Designing a minibinder against a polygalacturonase inhibitor

How can a small helical protein grip a surface that mixes greasy, aromatic and charged groups? On this commelinid polygalacturonase inhibitor, strands bearing aromatic rings and aspartates lie beside a leucine-rich loop. A binder must cover the nonpolar parts while giving any buried polar group a partner. Every structure and outcome here comes from a model, and none has been checked by experiment.

Target sequence: MPLIHSEALILLSLTYANKNALFFLLFVSHLTLSSSLDCNAADRRVLLNVKSELGNPPELSAWLPATNCCTWSNVYCSDTGRIGSIYLFSLNVSTTIPHSLGDLSELQVIQLQNIPGIYGTIPTSFSKLTKLETLDLTNNSVSGPIPDFLSHTNLSLLDLSDNKFSGPIPLSLTKLPNLR

Starting binder, 93 residues: MTLEEFQKKQQEIIENSKSEKEMDMELRKFYLEDALPLYMEEVKKEIKEKGLKPLSDEEVEHKAKLAAHEKLAEQKLELRDAFYEAQEKKKKQ

The predicted pose of the binder on its target:
Amino acid sequence: MPLIHSEALILLSLTYANKNALFFLLFVSHLTLSSSLDCNAADRRVLLNVKSELGNPPELSAWLPATNCCTWSNVYCSDTGRIGSIYLFSLNVSTTIPHSLGDLSELQVIQLQNIPGIYGTIPTSFSKLTKLETLDLTNNSVSGPIPDFLSHTNLSLLDLSDNKFSGPIPLSLTKLPNLR
Amino acid sequence: MTLEEFQKKQQEIIENSKSEKEMDMELRKFYLEDALPLYMEEVKKEIKEKGLKPLSDEEVEHKAKLAAHEKLAEQKLELRDAFYEAQEKKKKQ
Repeated sequence: MPLIHSEALILLSLTYANKNALFFLLFVSHLTLSSSLDCNAADRRVLLNVKSELGNPPELSAWLPATNCCTWSNVYCSDTGRIGSIYLFSLNVSTTIPHSLGDLSELQVIQLQNIPGIYGTIPTSFSKLTKLETLDLTNNSVSGPIPDFLSHTNLSLLDLSDNKFSGPIPLSLTKLPNLR
Repeated sequence: MTLEEFQKKQQEIIENSKSEKEMDMELRKFYLEDALPLYMEEVKKEIKEKGLKPLSDEEVEHKAKLAAHEKLAEQKLELRDAFYEAQEKKKKQ
């Protein structure tokens, strides 16, 4: 744990004596706080492909070609204007995980949660996400084996619970020093 | 909202949810809606402390939502433990 995270843990520790206060933390010093980043055009095209692969659900209607994708709901950019985080939940879709997500080379966080209509396997294109730190697919219908190519990422959080995965956890994932 | 009000509401959601899935959904709604002004205040404070150019309210809100998402992810295991602890208390009553 970096010392910056230790400061957040110290604050949490100060409230630890009260069980109900354990979750008290408002800390944003690590966020990109610069304004006016133009969305990377290639990343915008990829996200529009993701929307199309999901069947253009109404929850993503604000994802429009002539707009700045760094302002789109559920999409968050790094300080370079590249897509760093995607948070999607409770979509009414019937499809596989969009393979185009693997083309977002700066992506650090993918959370797809509570979308029972997402089925199939984790796309092999995710092997290209070498900066991915969080893959949270909780409560979907994703199936197949847990891919060993996830060891090629920088994962510190992997949550595949409440899905249809089969088989053992690949040994290669134990090589990820910050996992879980 | 005050920090005490945040903690009280957070605990109410944990204790009253029927499942971990329901708790996750309700906590996300609470963080992204009711608690969002707290995150927005913290984003504005940090921008000022770093001497950065002020952001529009819409940009502050967008950054605050990211902070809320990140906090929920950071707290995921602790929230899960708290949920099952609350379920165990209900069984003893």

The binder meets the target mainly through its second and third helices. Each trial mutates the reference, meaning the best design so far. Mutations always refer to the binder.

1. What happens with Q7M/K21L/K63F/L66H? Predicted binding is far weaker, and the model cannot place the binder reliably. In the reference, Q7 touches target A21 and K21 touches target N139. K63 hydrogen-bonds to the backbone of target T32, while L66 rests on target L31, Y76 and Y87. Phenylalanine cannot make lysine's side-chain hydrogen bond, but any of the four mutations could be responsible.

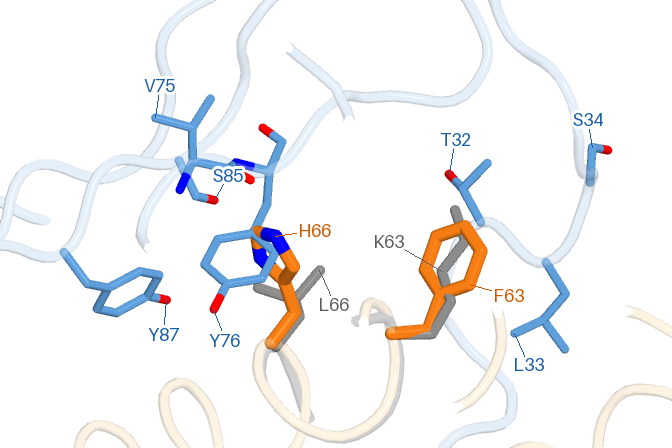
L66H and K63F laid onto the reference pose near target T32, L33, Y76 and Y87, with old side chains gray, new ones orange and target residues blue. In every panel, a dashed line is a polar contact in that particular model; the text goes by what most predictions agree on, which may be fewer bonds.

2. How does K50S/H62N fare? It scores far below the reference, again without a dependable pose. K50 bonds to the backbone of target S29. H62 bonds to the backbone of target C70 and V75 and lies against target T71 and Y76. The shorter replacements may not reach these partners, though their effects cannot be separated.

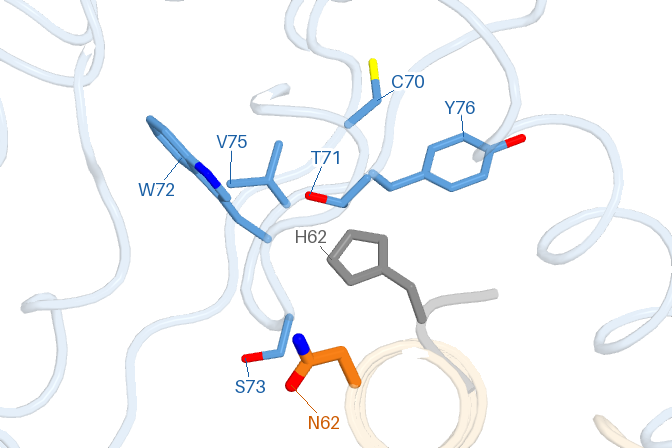
H62N beside target C70, T71, V75 and Y76.

3. What does I14W/L66V do? The variant is a poorer predicted binder. Position 14 makes no lasting target contact with either side chain. V66 keeps target L31 and Y76 but loses Y87, and binder H69 leaves target Y76 as the pose shifts. Valine may be too short here, although tryptophan could also disturb the binder's own packing.

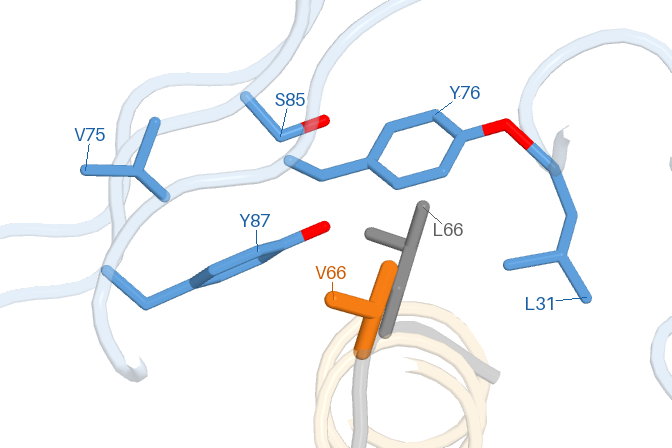
L66V among target L31, Y76 and Y87.

4. Does Q10L make a difference? Predicted binding is about the same. Q10 only grazes target N20, and L10 only grazes target Y16 in a shifted pose. A greasier side chain probably gains little where so little of it meets the target.

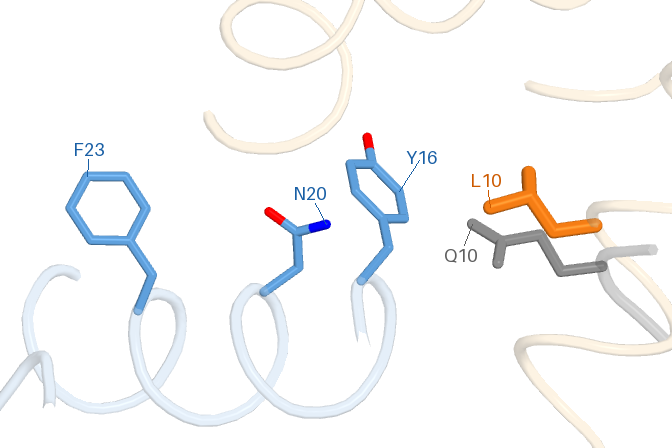
Q10L near target Y16, N20 and F23.

5. What about reversing a charge with E46K? The variant scores level with the reference. E46 lies against target V28, S29 and L33, whereas K46 just brushes target L25 and L33. Neither forms a salt bridge, which may explain the indifference to charge.

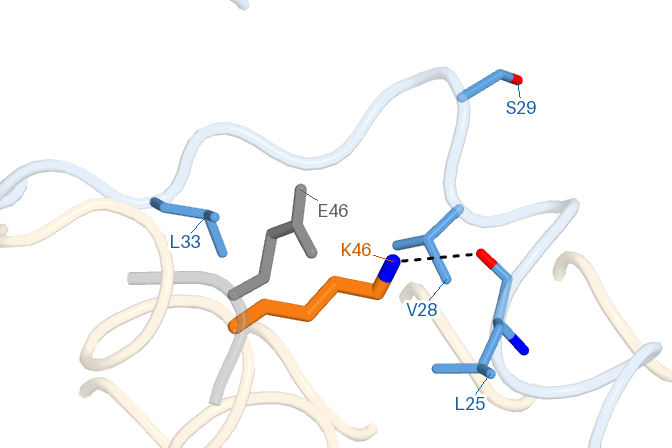
E46K near target L25, V28, S29 and L33.

6. How does a larger ring, H62W, perform? It is predicted to diminish binding sharply, and no reliable pose emerges. This time position 62 changes alone. Histidine's compact ring both packs and bonds to the backbone of target C70 and V75, a geometry that bulky tryptophan probably cannot reproduce.

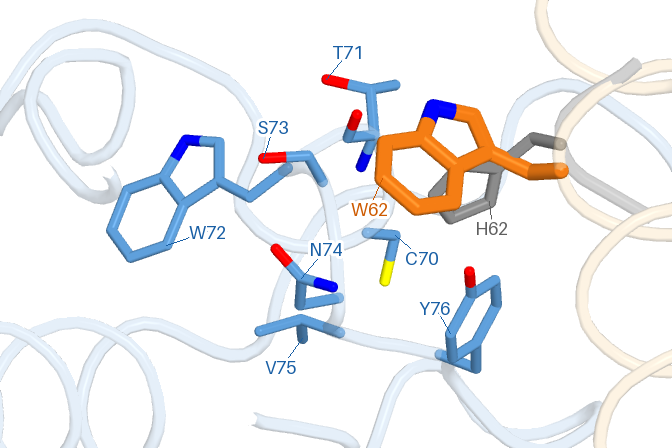
H62W laid onto the reference pose near target C70, T71, V75 and Y76.

7. What follows from Q10M/R28K? The variant is far inferior by the score, and its placement is uncertain. Q10 scarcely meets the target, while R28 lies on target F89 and bonds to target Q113. Lysine keeps the charge but lacks arginine's flat guanidinium group. That makes R28K a plausible cause, though it is not tested alone.

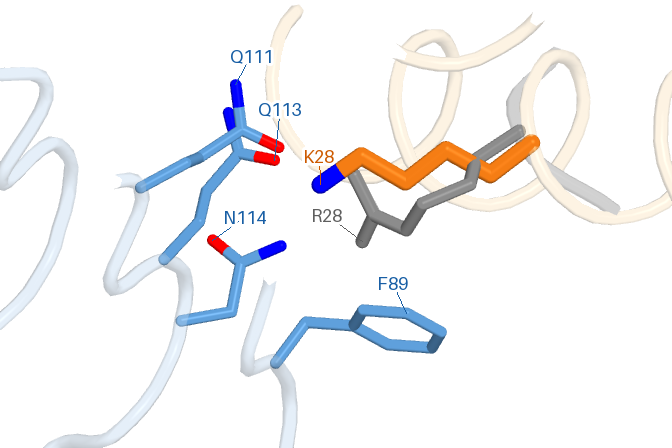
R28K laid onto the reference pose near target F89, Q111 and Q113.

8. What is the effect of L3E/E20R? This is a better predicted binder and becomes the reference. L3 had only a glancing contact with target F24, and neither new residue holds a steady one. The pose shifts, giving binder K63 a bond to the backbone of target S34, while binder R28 and K50 lose their bonds to target Q113 and S29. These contacts do not clearly explain the gain.

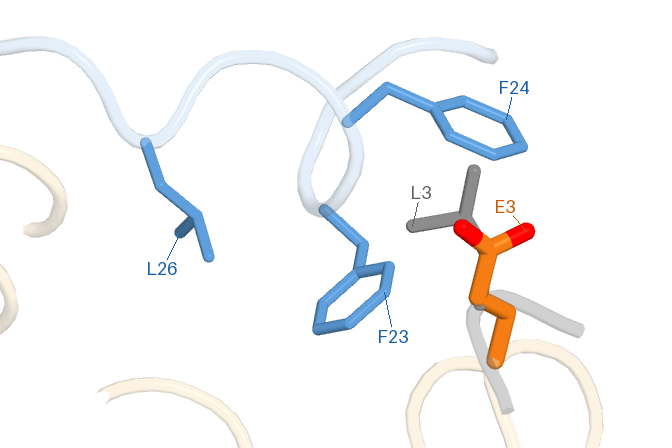
L3E near target F23, F24 and L26.

9. How does L66W compare? Predicted binding is essentially unchanged. Tryptophan keeps target L31 and Y76 and trades Y87 for T32. Binder R20 gains a salt bridge to target D162, but binder H62 loses its bond to target C70. The site seems to have room for a large ring, without rewarding it.

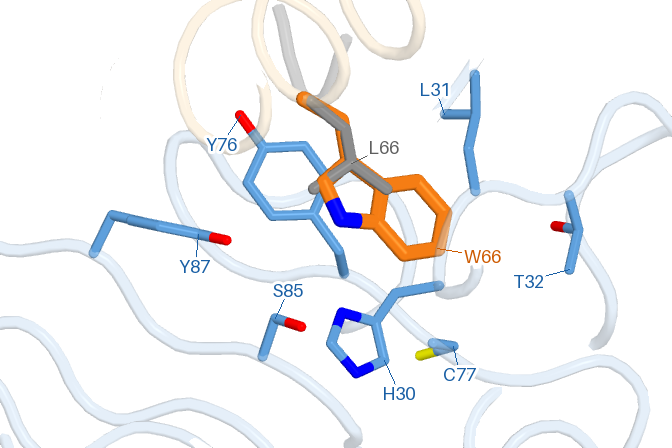
L66W among target L31, T32, Y76 and Y87.

10. And L66H on its own? Predicted binding is stronger, and the mutation is carried forward. H66 keeps leucine's contacts with target L31, Y76 and Y87 and adds target H30. As the pose shifts, binder R20 pairs with target D162, binder A67 meets target L31, and binder E70 bonds to target Y87. A small polar ring may suit these tyrosines. Its presence in trial 1 shows how a combination can mask a useful mutation, although the reference also differed then.

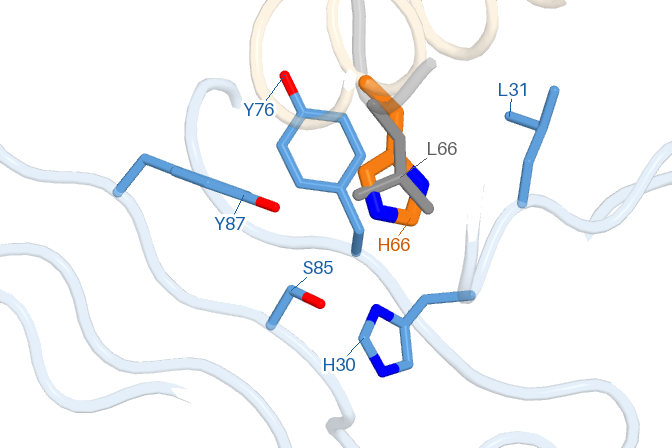
L66H among target H30, L31, Y76 and Y87.

11. What comes of trimming a side chain with E78A? The score hardly moves. E78 touches target K19, while alanine makes no steady contact and the pose shifts. Despite the opposite charges, that contact appears dispensable.

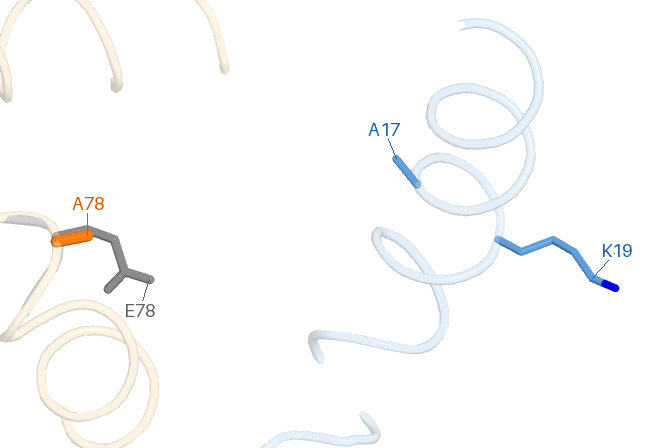
E78A near target A17 and K19.

12. Does E46R change the picture? It scores on a par with the reference. Position 46 moves from target L25 to L33. Binder R28 exchanges its bond to target S90 for bonds to Q111 and Q113, while binder H66 loses target Y87. As with lysine, a positive charge here brings no net advantage.

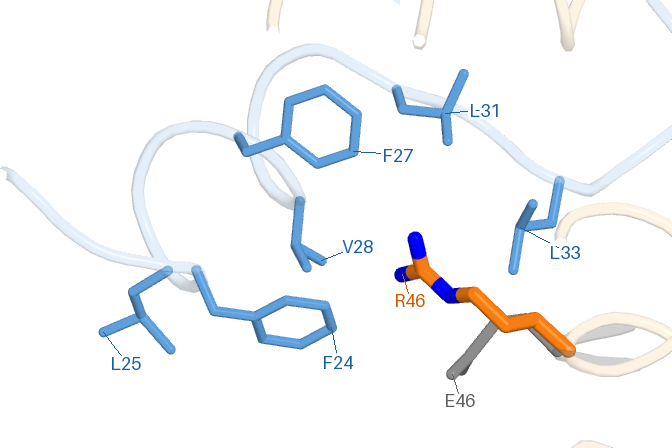
E46R near target L25, F27 and L33.

13. What results from E3K/K21Q/R28Q/E46R? Predicted binding again holds steady. K3 has no lasting contact, Q21 bonds to target D162, and R46 rests on target F27. Q28 stays on target F89 but loses arginine's bond to target S90. Arginine is therefore replaceable in this combination, though the other mutations may compensate.

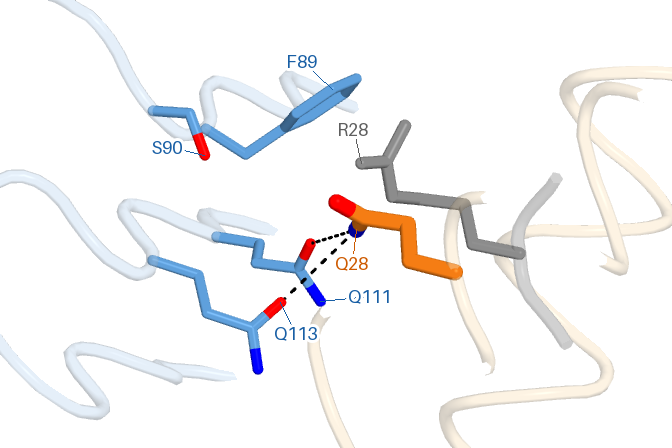
R28Q near target F89, S90, Q111 and Q113.

14. How does the aromatic pair H69F/K76W do? It scores below the reference. F69 touches the same target residues as histidine: Y76, Y87 and F89. W76 bonds to target D159, but lysine's salt bridges to target D136 and D159 and its bond to target T138 disappear. Removing a positive charge from this acidic patch is the likelier cause, although neither mutation is isolated.

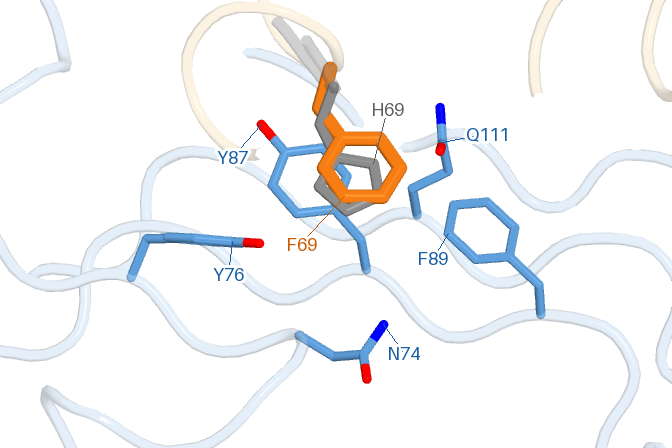
H69F against target Y76, Y87 and F89.

15. What about K21Q/E70L/A73L/L77G? The variant is superior by the score and becomes the reference. Q21 stays on target N139 and adds a bond to target D162. L70 gives up glutamate's bonds to target H30 and Y87 and packs against target V28, H30 and L31. L73 reaches target Y87 and T134, where alanine hardly touched the target. Position 77 has no steady contact before or after, and binder H66 gains a bond to target S85. Better nonpolar packing is a reasonable explanation, but the credit belongs to the set.

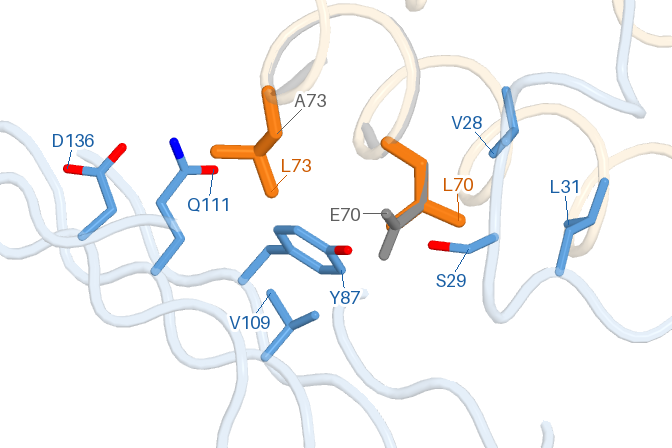
E70L and A73L near target V28, L31, Y87 and V109.

16. What does E3F/L38I/E46F/Q75K bring? Predicted binding is weaker. F3 moves from target F23 to L22 and L26, and F46 settles on target L11, L12, T15 and Y16. I38 and K75 make no steady contact. In the shifted pose, binder K50 and L52 both lose target L33, so the new greasy contacts may come at the expense of existing ones.

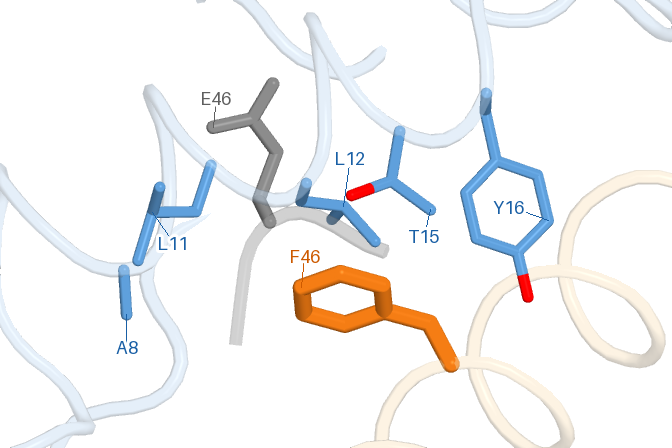
E46F near target L11, L12, T15 and Y16, with the old binder laid onto the new pose.

17. Does removing a charge with E3Q matter? The variant scores about the same as the reference. Glutamate rests on target F23, whereas glutamine only skims it, and binder H66 loses its bond to target S85. The charge at position 3 seems to matter little.

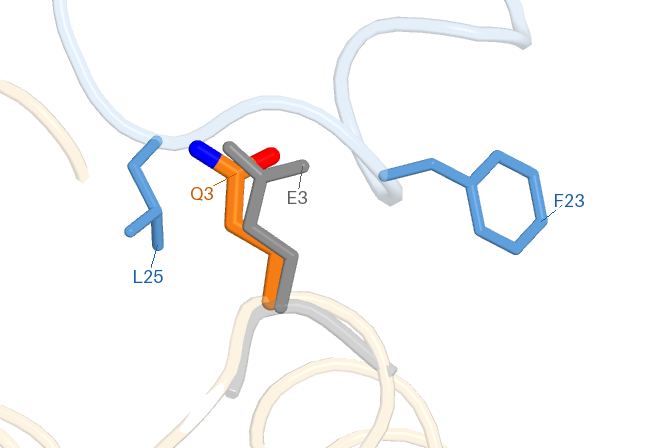
E3Q near target F23 and L25, with the old binder laid onto the new pose.

The best design comes from trial 15 and carries L3E/E20R/K21Q/L66H/E70L/A73L/L77G. It is a far better predicted binder than the start, and its modelled interface is confident.

Final binder: MTEEEFQKKQQEIIENSKSRQEMDMELRKFYLEDALPLYMEEVKKEIKEKGLKPLSDEEVEHKAKHAAHLKLLEQKGELRDAFYEAQEKKKKQ

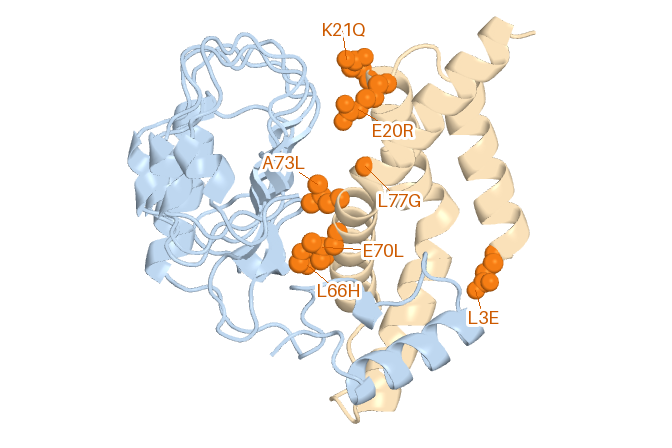
The final complex, with the target pale blue, the binder pale orange and side chains that differ from the start as orange spheres.

What does this target want? The predictions favor an interface carried by the binder's third helix. Histidine at 62 bonds to the target backbone at C70 and V75, and lysine at 63 to the backbone at T32 and S34. Histidines at 66 and 69 lie on target Y76 and Y87, with the clearest evidence for position 66. Leucines at 70 and 73, supported only as part of a set, cover target V28, L31, Y87 and T134. Lysine at 76 supplies a positive charge to target D136 and D159.

On the second helix, the favored design offers R20 and Q21 to target D159 and D162, and R28 to target F89 and Q113. Binder I47, K50 and L52 surround target L33. The mutations tested alone at binder positions 3, 10, 46 and 78 make little predicted difference. The predictions argue most clearly against tryptophan at 62. More tentatively, they discourage shortening 62 or 66, lysine at 28, losing the charge at 76, and adding greasy groups at the edges that may pull the binder out of its pose.